# Nanobody substitutions against a carboxymuconolactone decarboxylase family protein

The target is a carboxymuconolactone decarboxylase family protein from Nonomuraea africana.

Target sequence: MFGGRPPVEQIALLVAQENGCTYCVSAHTLRGSRMGLTAEELLRTRAAQDDDVHVGAVLALTQAIVRTAGRVDSAALATARAAGVTDEEVAEIVAHIALNTLSNYFSHVAEPDLDFPEVSA

Starting nanobody (VHH), numbered sequentially along the chain: QVQLVETGGGLVQAGGSLRLSCAASGNISHFDSMGWYRQAPGKQRELVAAITEGGRANYADSVQGRFTISRDNAKNAVYLQMNSLTPEDTAVYFCNALYFFYGIFPVLREYWGQGTQVTVSS

Co-folded model of the target and the binder:
């Protein structure tokens, strides 16, 4: 289970990147920095990478799910499981993709003012 | 309107200690994070320390081990205990708070205090 740890924020940032939501990328970049993620770690996250093998696998699977609309091949799932991604974590990843996609789409439609530093998706 | 008010700055000799406090006023229940930035003359503003609502703290390398951040969520307050101060710590210290609410419409707002001067003499 991820809880309120950096991987949850990293999933949110990656989903925002994949959906092209500059507002959301900007927001999650700022929030991630306040949780202790470095600028380099945030850039890696946007590329679905992390030096921690397990977190990197979580992000890679997240990206694969977003890009295929959930139709990931069995090799992608096997790779994630070999890196320690559990069935509970897969379900949690799918849930976070759905929640963040809702937010990304809503932000695209609403076009909220960006009152903090911009990070282009 | 949310206001952040810093207190505790001042003049202190090298090796001394100061404790900064910052309290938020206004109609906001919780901040996702609170923290402290500083800006020395001629330098860019830099993060000193930040602490999440759950209590996860992070620090700039230059203050690690000497400074301790803490917060009181009920009071919407954040504190910075600064020990073993050196003249390089001289700066204006700014309280910062990040409001984040993740409903169906995401809301993120950043708040800044006006700053409090910390001067560390030799």

All structures and binding outcomes here are computed, not measured.

## 1. S33E+F105T

In the starting design, binder S33 in CDR1 grazes target R34, and binder F105 in CDR3 rests against target P112. Following S33E+F105T, the complex is predicted to show greatly impaired binding.

The candidate has no reliable modelled pose, so contacts cannot explain the loss or assign it to either substitution. The starting design remains the current lead.

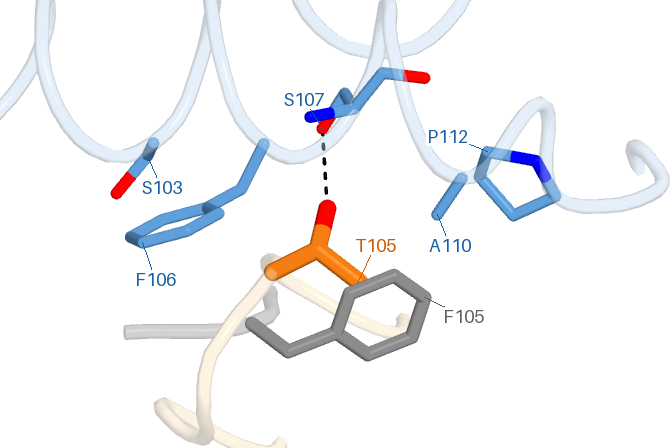
F105T, with the old side chain in gray, the new one in orange, and target S103, F106, S107, A110 and P112 in blue. The close-ups each come from a single predicted structure, whose polar contacts are dashed; only those that persist from model to model count as bonds in the text.

## 2. P106I

Binder P106 in CDR3 lies against target Y23. Variant P106I is predicted to be strongly affinity-enhancing and becomes the current lead.

I106 touches target Y23, C24, H28 and S103, and its backbone hydrogen-bonds to Y23. The branched hydrophobic side chain probably fills this space between helices better than the compact proline ring. Elsewhere, target R34 trades binder Y37 for binder S33 and A50.

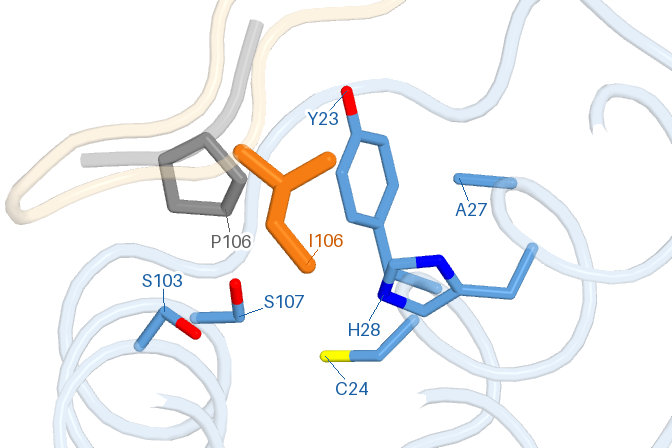
P106I among target Y23, C24, A27, H28, S103 and S107.

## 3. E110A

In the current lead, binder E110 in CDR3 lightly brushes target L30, R34, F116 and P117. As a result of E110A, predicted affinity is lost, and E110 stays.

Alanine makes no lasting target contact, and binder L98 loses its contact with target R31. Glutamate may contribute through its reach or through its negative charge near target R34.

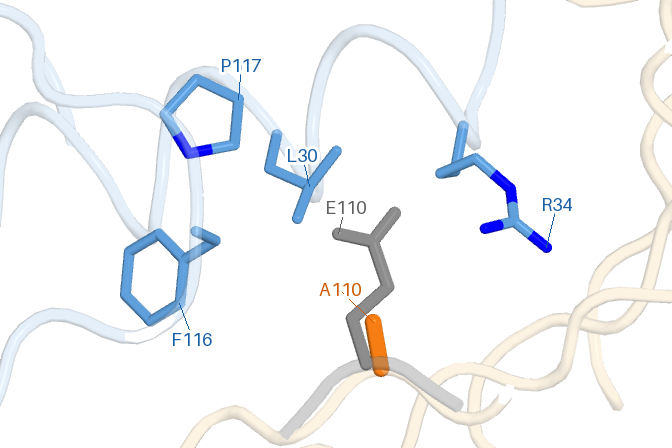
E110A beside target L30, R34, F116 and P117.

## 4. R56H

Binder R56 in CDR2 makes only glancing contact with target M35. Following R56H, the complex shows essentially unchanged predicted binding, and the current lead stands.

Histidine meets M35 just as lightly, which suggests that this peripheral position contributes little with either side chain.

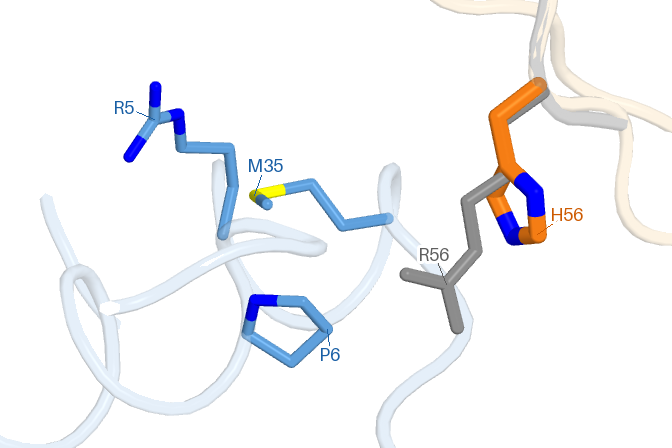
R56H near target R5, P6 and M35.

## 5. F105I

Binder F105 sits against target F106 in the current lead. Variant F105I is predicted to be affinity-preserving and is not carried forward.

Isoleucine keeps that contact, although binder L98 parts from target R31. An aromatic ring appears unnecessary for covering target F106.

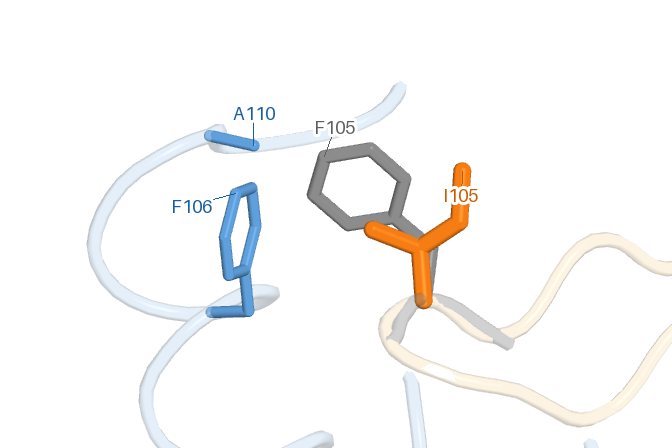
F105I with target F106 and A110.

## 6. Y102I+E110R

Binder Y102 in CDR3 touches target L99 and hydrogen-bonds to target N100, while binder E110 skims target L30, R34, F116 and P117. As a result of Y102I+E110R, much predicted affinity is lost, and the current lead is kept.

No dependable pose emerges. Isoleucine cannot form a side-chain hydrogen bond, and arginine may be repelled by target R34, but neither explanation is tested alone.

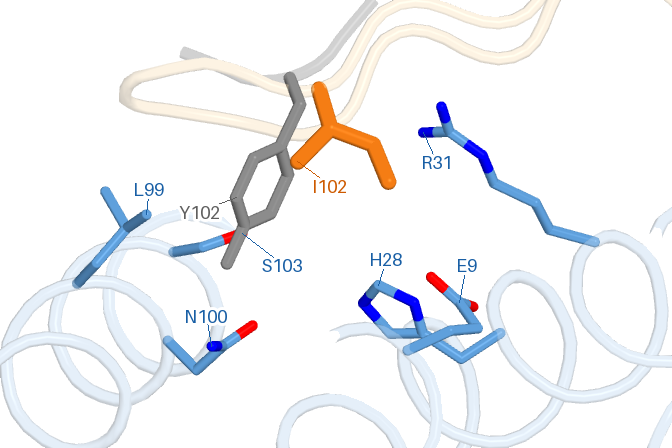
Y102I with target E9, H28, R31, L99, N100 and S103.

## 7. F100L+E110D

Binder F100 in CDR3 lies against target R31, and binder E110 has only its light contacts around target L30 and R34. Following F100L+E110D, the modelled complex shows severely impaired binding, so both substitutions are dropped.

L100 still touches R31, and D110 gains a salt bridge with R34. However, the hydrogen bonds from binder S33 to target R34 and from binder Y102 to target N100 disappear, as does the contact of binder I106 with target C24. These losses may outweigh the salt bridge, and either substitution could be responsible.

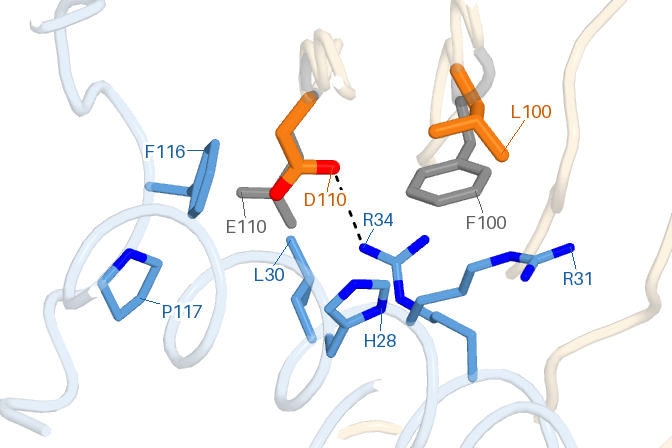
F100L+E110D with target H28, L30, R31, R34, F116 and P117.

## 8. Y102W+I104T

Binder Y102 contacts target L99 and N100, and binder I104, also in CDR3, leans on target F106. Variant Y102W+I104T is computed to be roughly affinity-preserving, leaving the current lead in place.

W102 keeps a hydrogen bond to N100 and spreads over target V8, A12 and H28. T104 still meets F106, but binder F105 loses that contact and binder L98 loses target R31. The gains and losses may cancel.

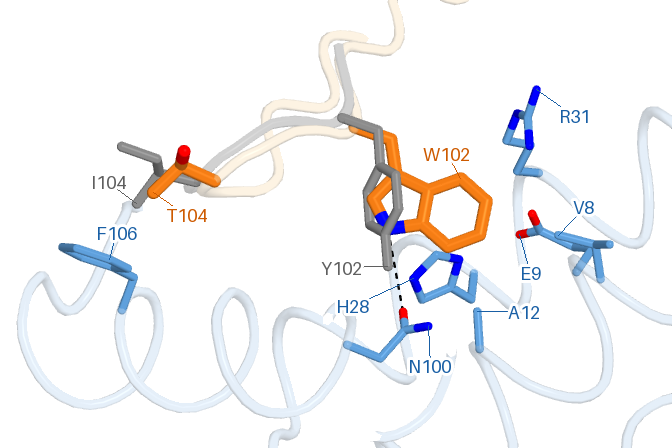
Y102W+I104T with target V8, A12, H28, N100 and F106.

## 9. Y102Q

Binder Y102 rests on target L99 and hydrogen-bonds to target N100. As a result of Y102Q, predicted affinity is gained, and the current lead now carries Y102Q+P106I.

Glutamine keeps both interactions and adds a hydrogen bond to target S103. Its flexible amide, both donor and acceptor, probably suits this polar patch better than a rigid ring. Elsewhere, target R34 switches from binder S33 to Y37, binder R56 bonds to the backbone of target M35, and binder L108 loses a backbone hydrogen bond to target Y23.

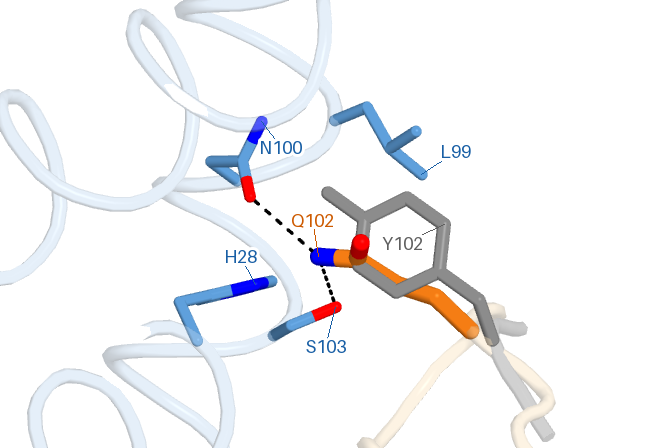
Y102Q beside target H28, L99, N100 and S103.

## 10. M34F+F105Y

Binder M34 in CDR1 has no stable target contact, and binder F105 now only grazes target S103. Following M34F+F105Y, the complex shows improved predicted binding, and both substitutions join the current lead.

Y105 settles against target F106, while binder F34 just reaches target R34. That arginine leaves binder Y37, touches framework L47, and hydrogen-bonds to the backbone and side chain of binder S33. Binder T52 loses target M35. The gain may come from a better-held R34, the F106 contact, or both.

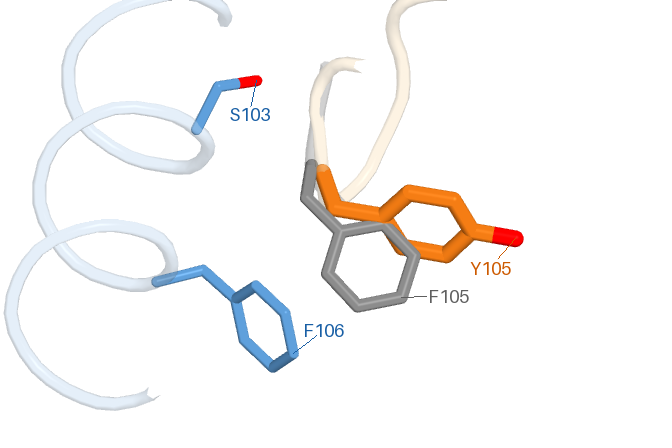
F105Y with target S103 and F106.

## 11. S33D+Y105F

Binder S33 holds target R34 through backbone and side-chain hydrogen bonds, and binder Y105 covers target F106. Variant S33D+Y105F is predicted to be strongly affinity-lowering and is discarded.

F105 still touches F106. D33 forms a salt bridge with R34 in place of serine's hydrogen bonds, and binder N96 loses its backbone bond to R34. Together with candidate 1, this suggests that an acid fits poorly at binder position 33, although both candidates also change position 105.

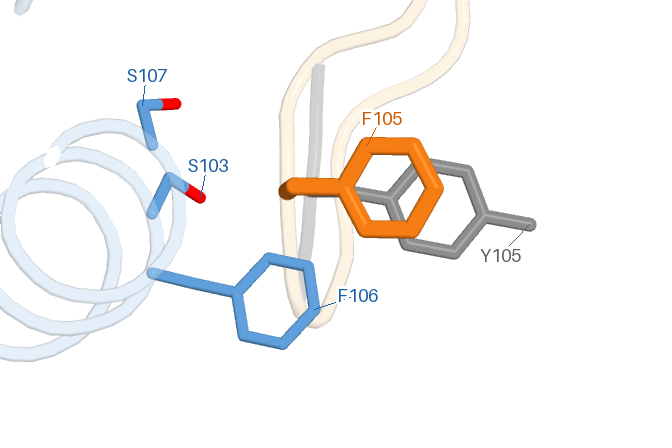
Y105F with target S103, F106 and S107.

## 12. N58M

Binder N58 in CDR2 hydrogen-bonds to the backbone of target R34 and touches target G36. As a result of N58M, predicted affinity is neither clearly gained nor lost, and N58 stays.

Methionine keeps the G36 contact without the hydrogen bond, so that bond probably adds little net stability.

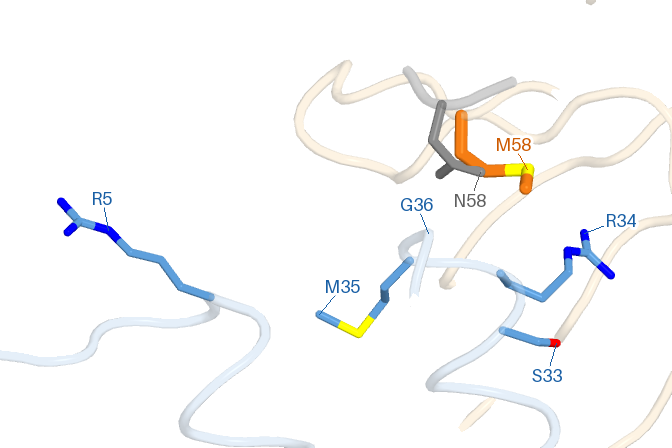
N58M near target R5, S33, R34, M35 and G36.

## 13. I106P

Binder I106 nestles among target Y23, C24, H28 and S103. Following I106P, the complex is predicted to show greatly impaired binding, and the current lead keeps isoleucine.

Proline retains C24 and Y23, including the backbone hydrogen bond, but misses H28 and S103. Binder Q102 and G103 also lose interactions with target S103. This reversal supports the inference that isoleucine's side-chain reach is what matters.

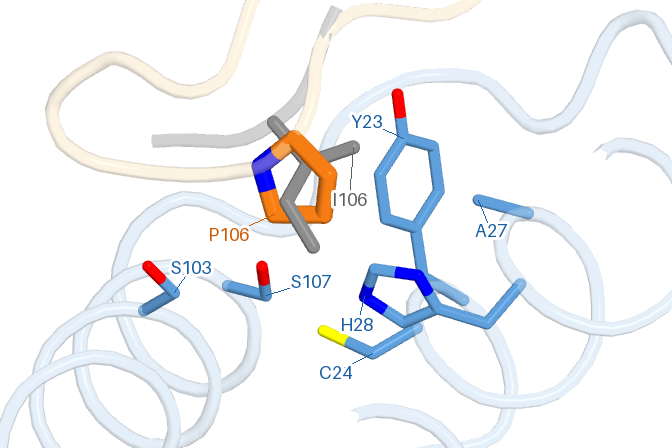
I106P among target Y23, C24, A27, H28, S103 and S107.

## 14. L108M

Binder L108 in CDR3 covers target A27, L30 and F116. Variant L108M is modelled as affinity-preserving and is not adopted.

Methionine covers the same hydrophobic patch and reaches target R31, while binder L98 loses R31. One contact seems simply to replace the other.

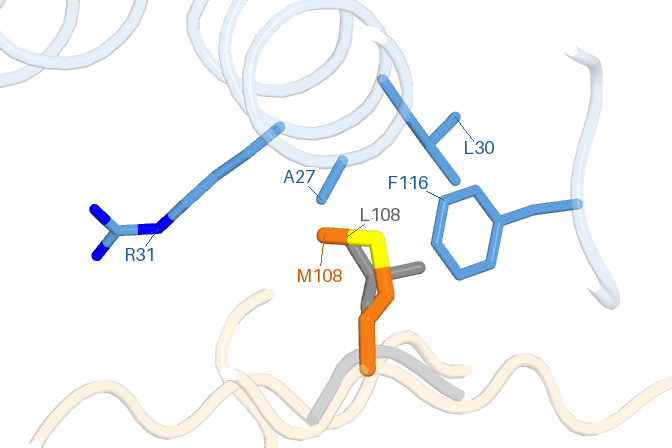
L108M with target A27, L30, R31 and F116.

## 15. Y105H

Binder Y105 lies against target F106. As a result of Y105H, predicted affinity stays about level, and the current lead is unchanged.

Histidine keeps the contact, suggesting that a smaller polar ring serves about as well.

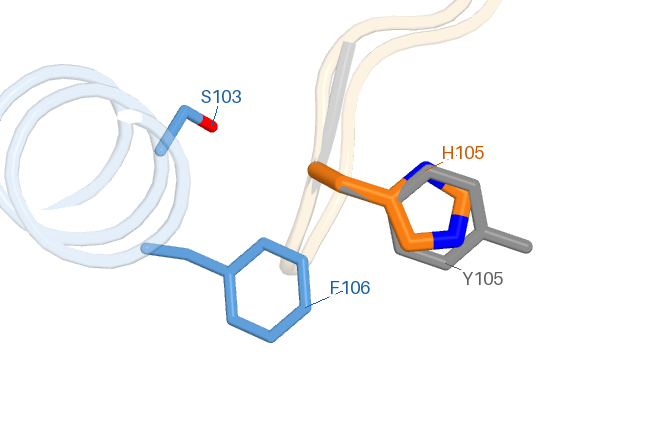
Y105H with target S103 and F106.

## Final design and what the predictions favor

The best design overall is candidate 10, which carries M34F+Y102Q+F105Y+P106I and is predicted to bind far better than the starting nanobody.

Final sequence: QVQLVETGGGLVQAGGSLRLSCAASGNISHFDSFGWYRQAPGKQRELVAAITEGGRANYADSVQGRFTISRDNAKNAVYLQMNSLTPEDTAVYFCNALYFFQGIYIVLREYWGQGTQVTVSS

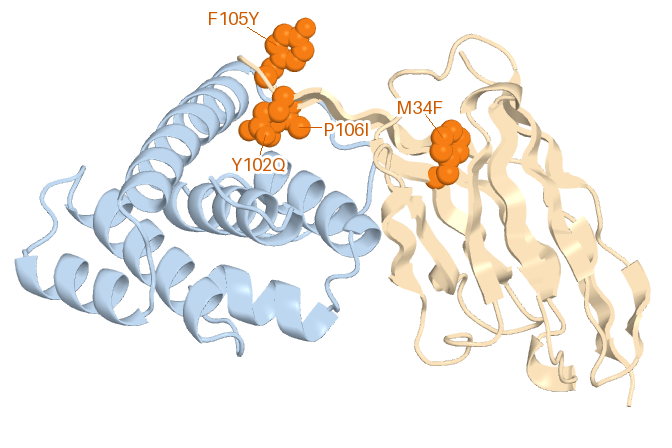
The final complex, with the target in pale blue, the binder in pale orange, and the side chains that differ from the start as orange spheres.

The predictions favor a CDR3 that combines hydrophobic packing with well-placed hydrogen bonds along the target's helices. The clearest preferences are isoleucine at binder position 106, reaching from target Y23 to H28 and S103, and glutamine at 102, bonding to target N100 and S103. Leucine or methionine at binder 108 suits target A27, L30 and F116. Binder position 105, beside target F106, accepts several bulky side chains.

In the final model, binder D32, L98 and F100 engage target R31, while neutral, polar S33 and N96 of the binder hold target R34. Glutamate is favored at binder 110 despite its sparse contacts, whereas CDR2 positions 56 and 58 tolerate the substitutions tried.

The predictions disfavor proline at binder 106 and alanine at 110. Acids at 33, leucine at 100, isoleucine at 102, threonine at 105, and arginine or aspartate at 110 are also suspect, though each appears only in a paired substitution. A new salt bridge to target R34 does not ensure better predicted binding: both candidates that gain one lose other hydrogen bonds and fare far worse.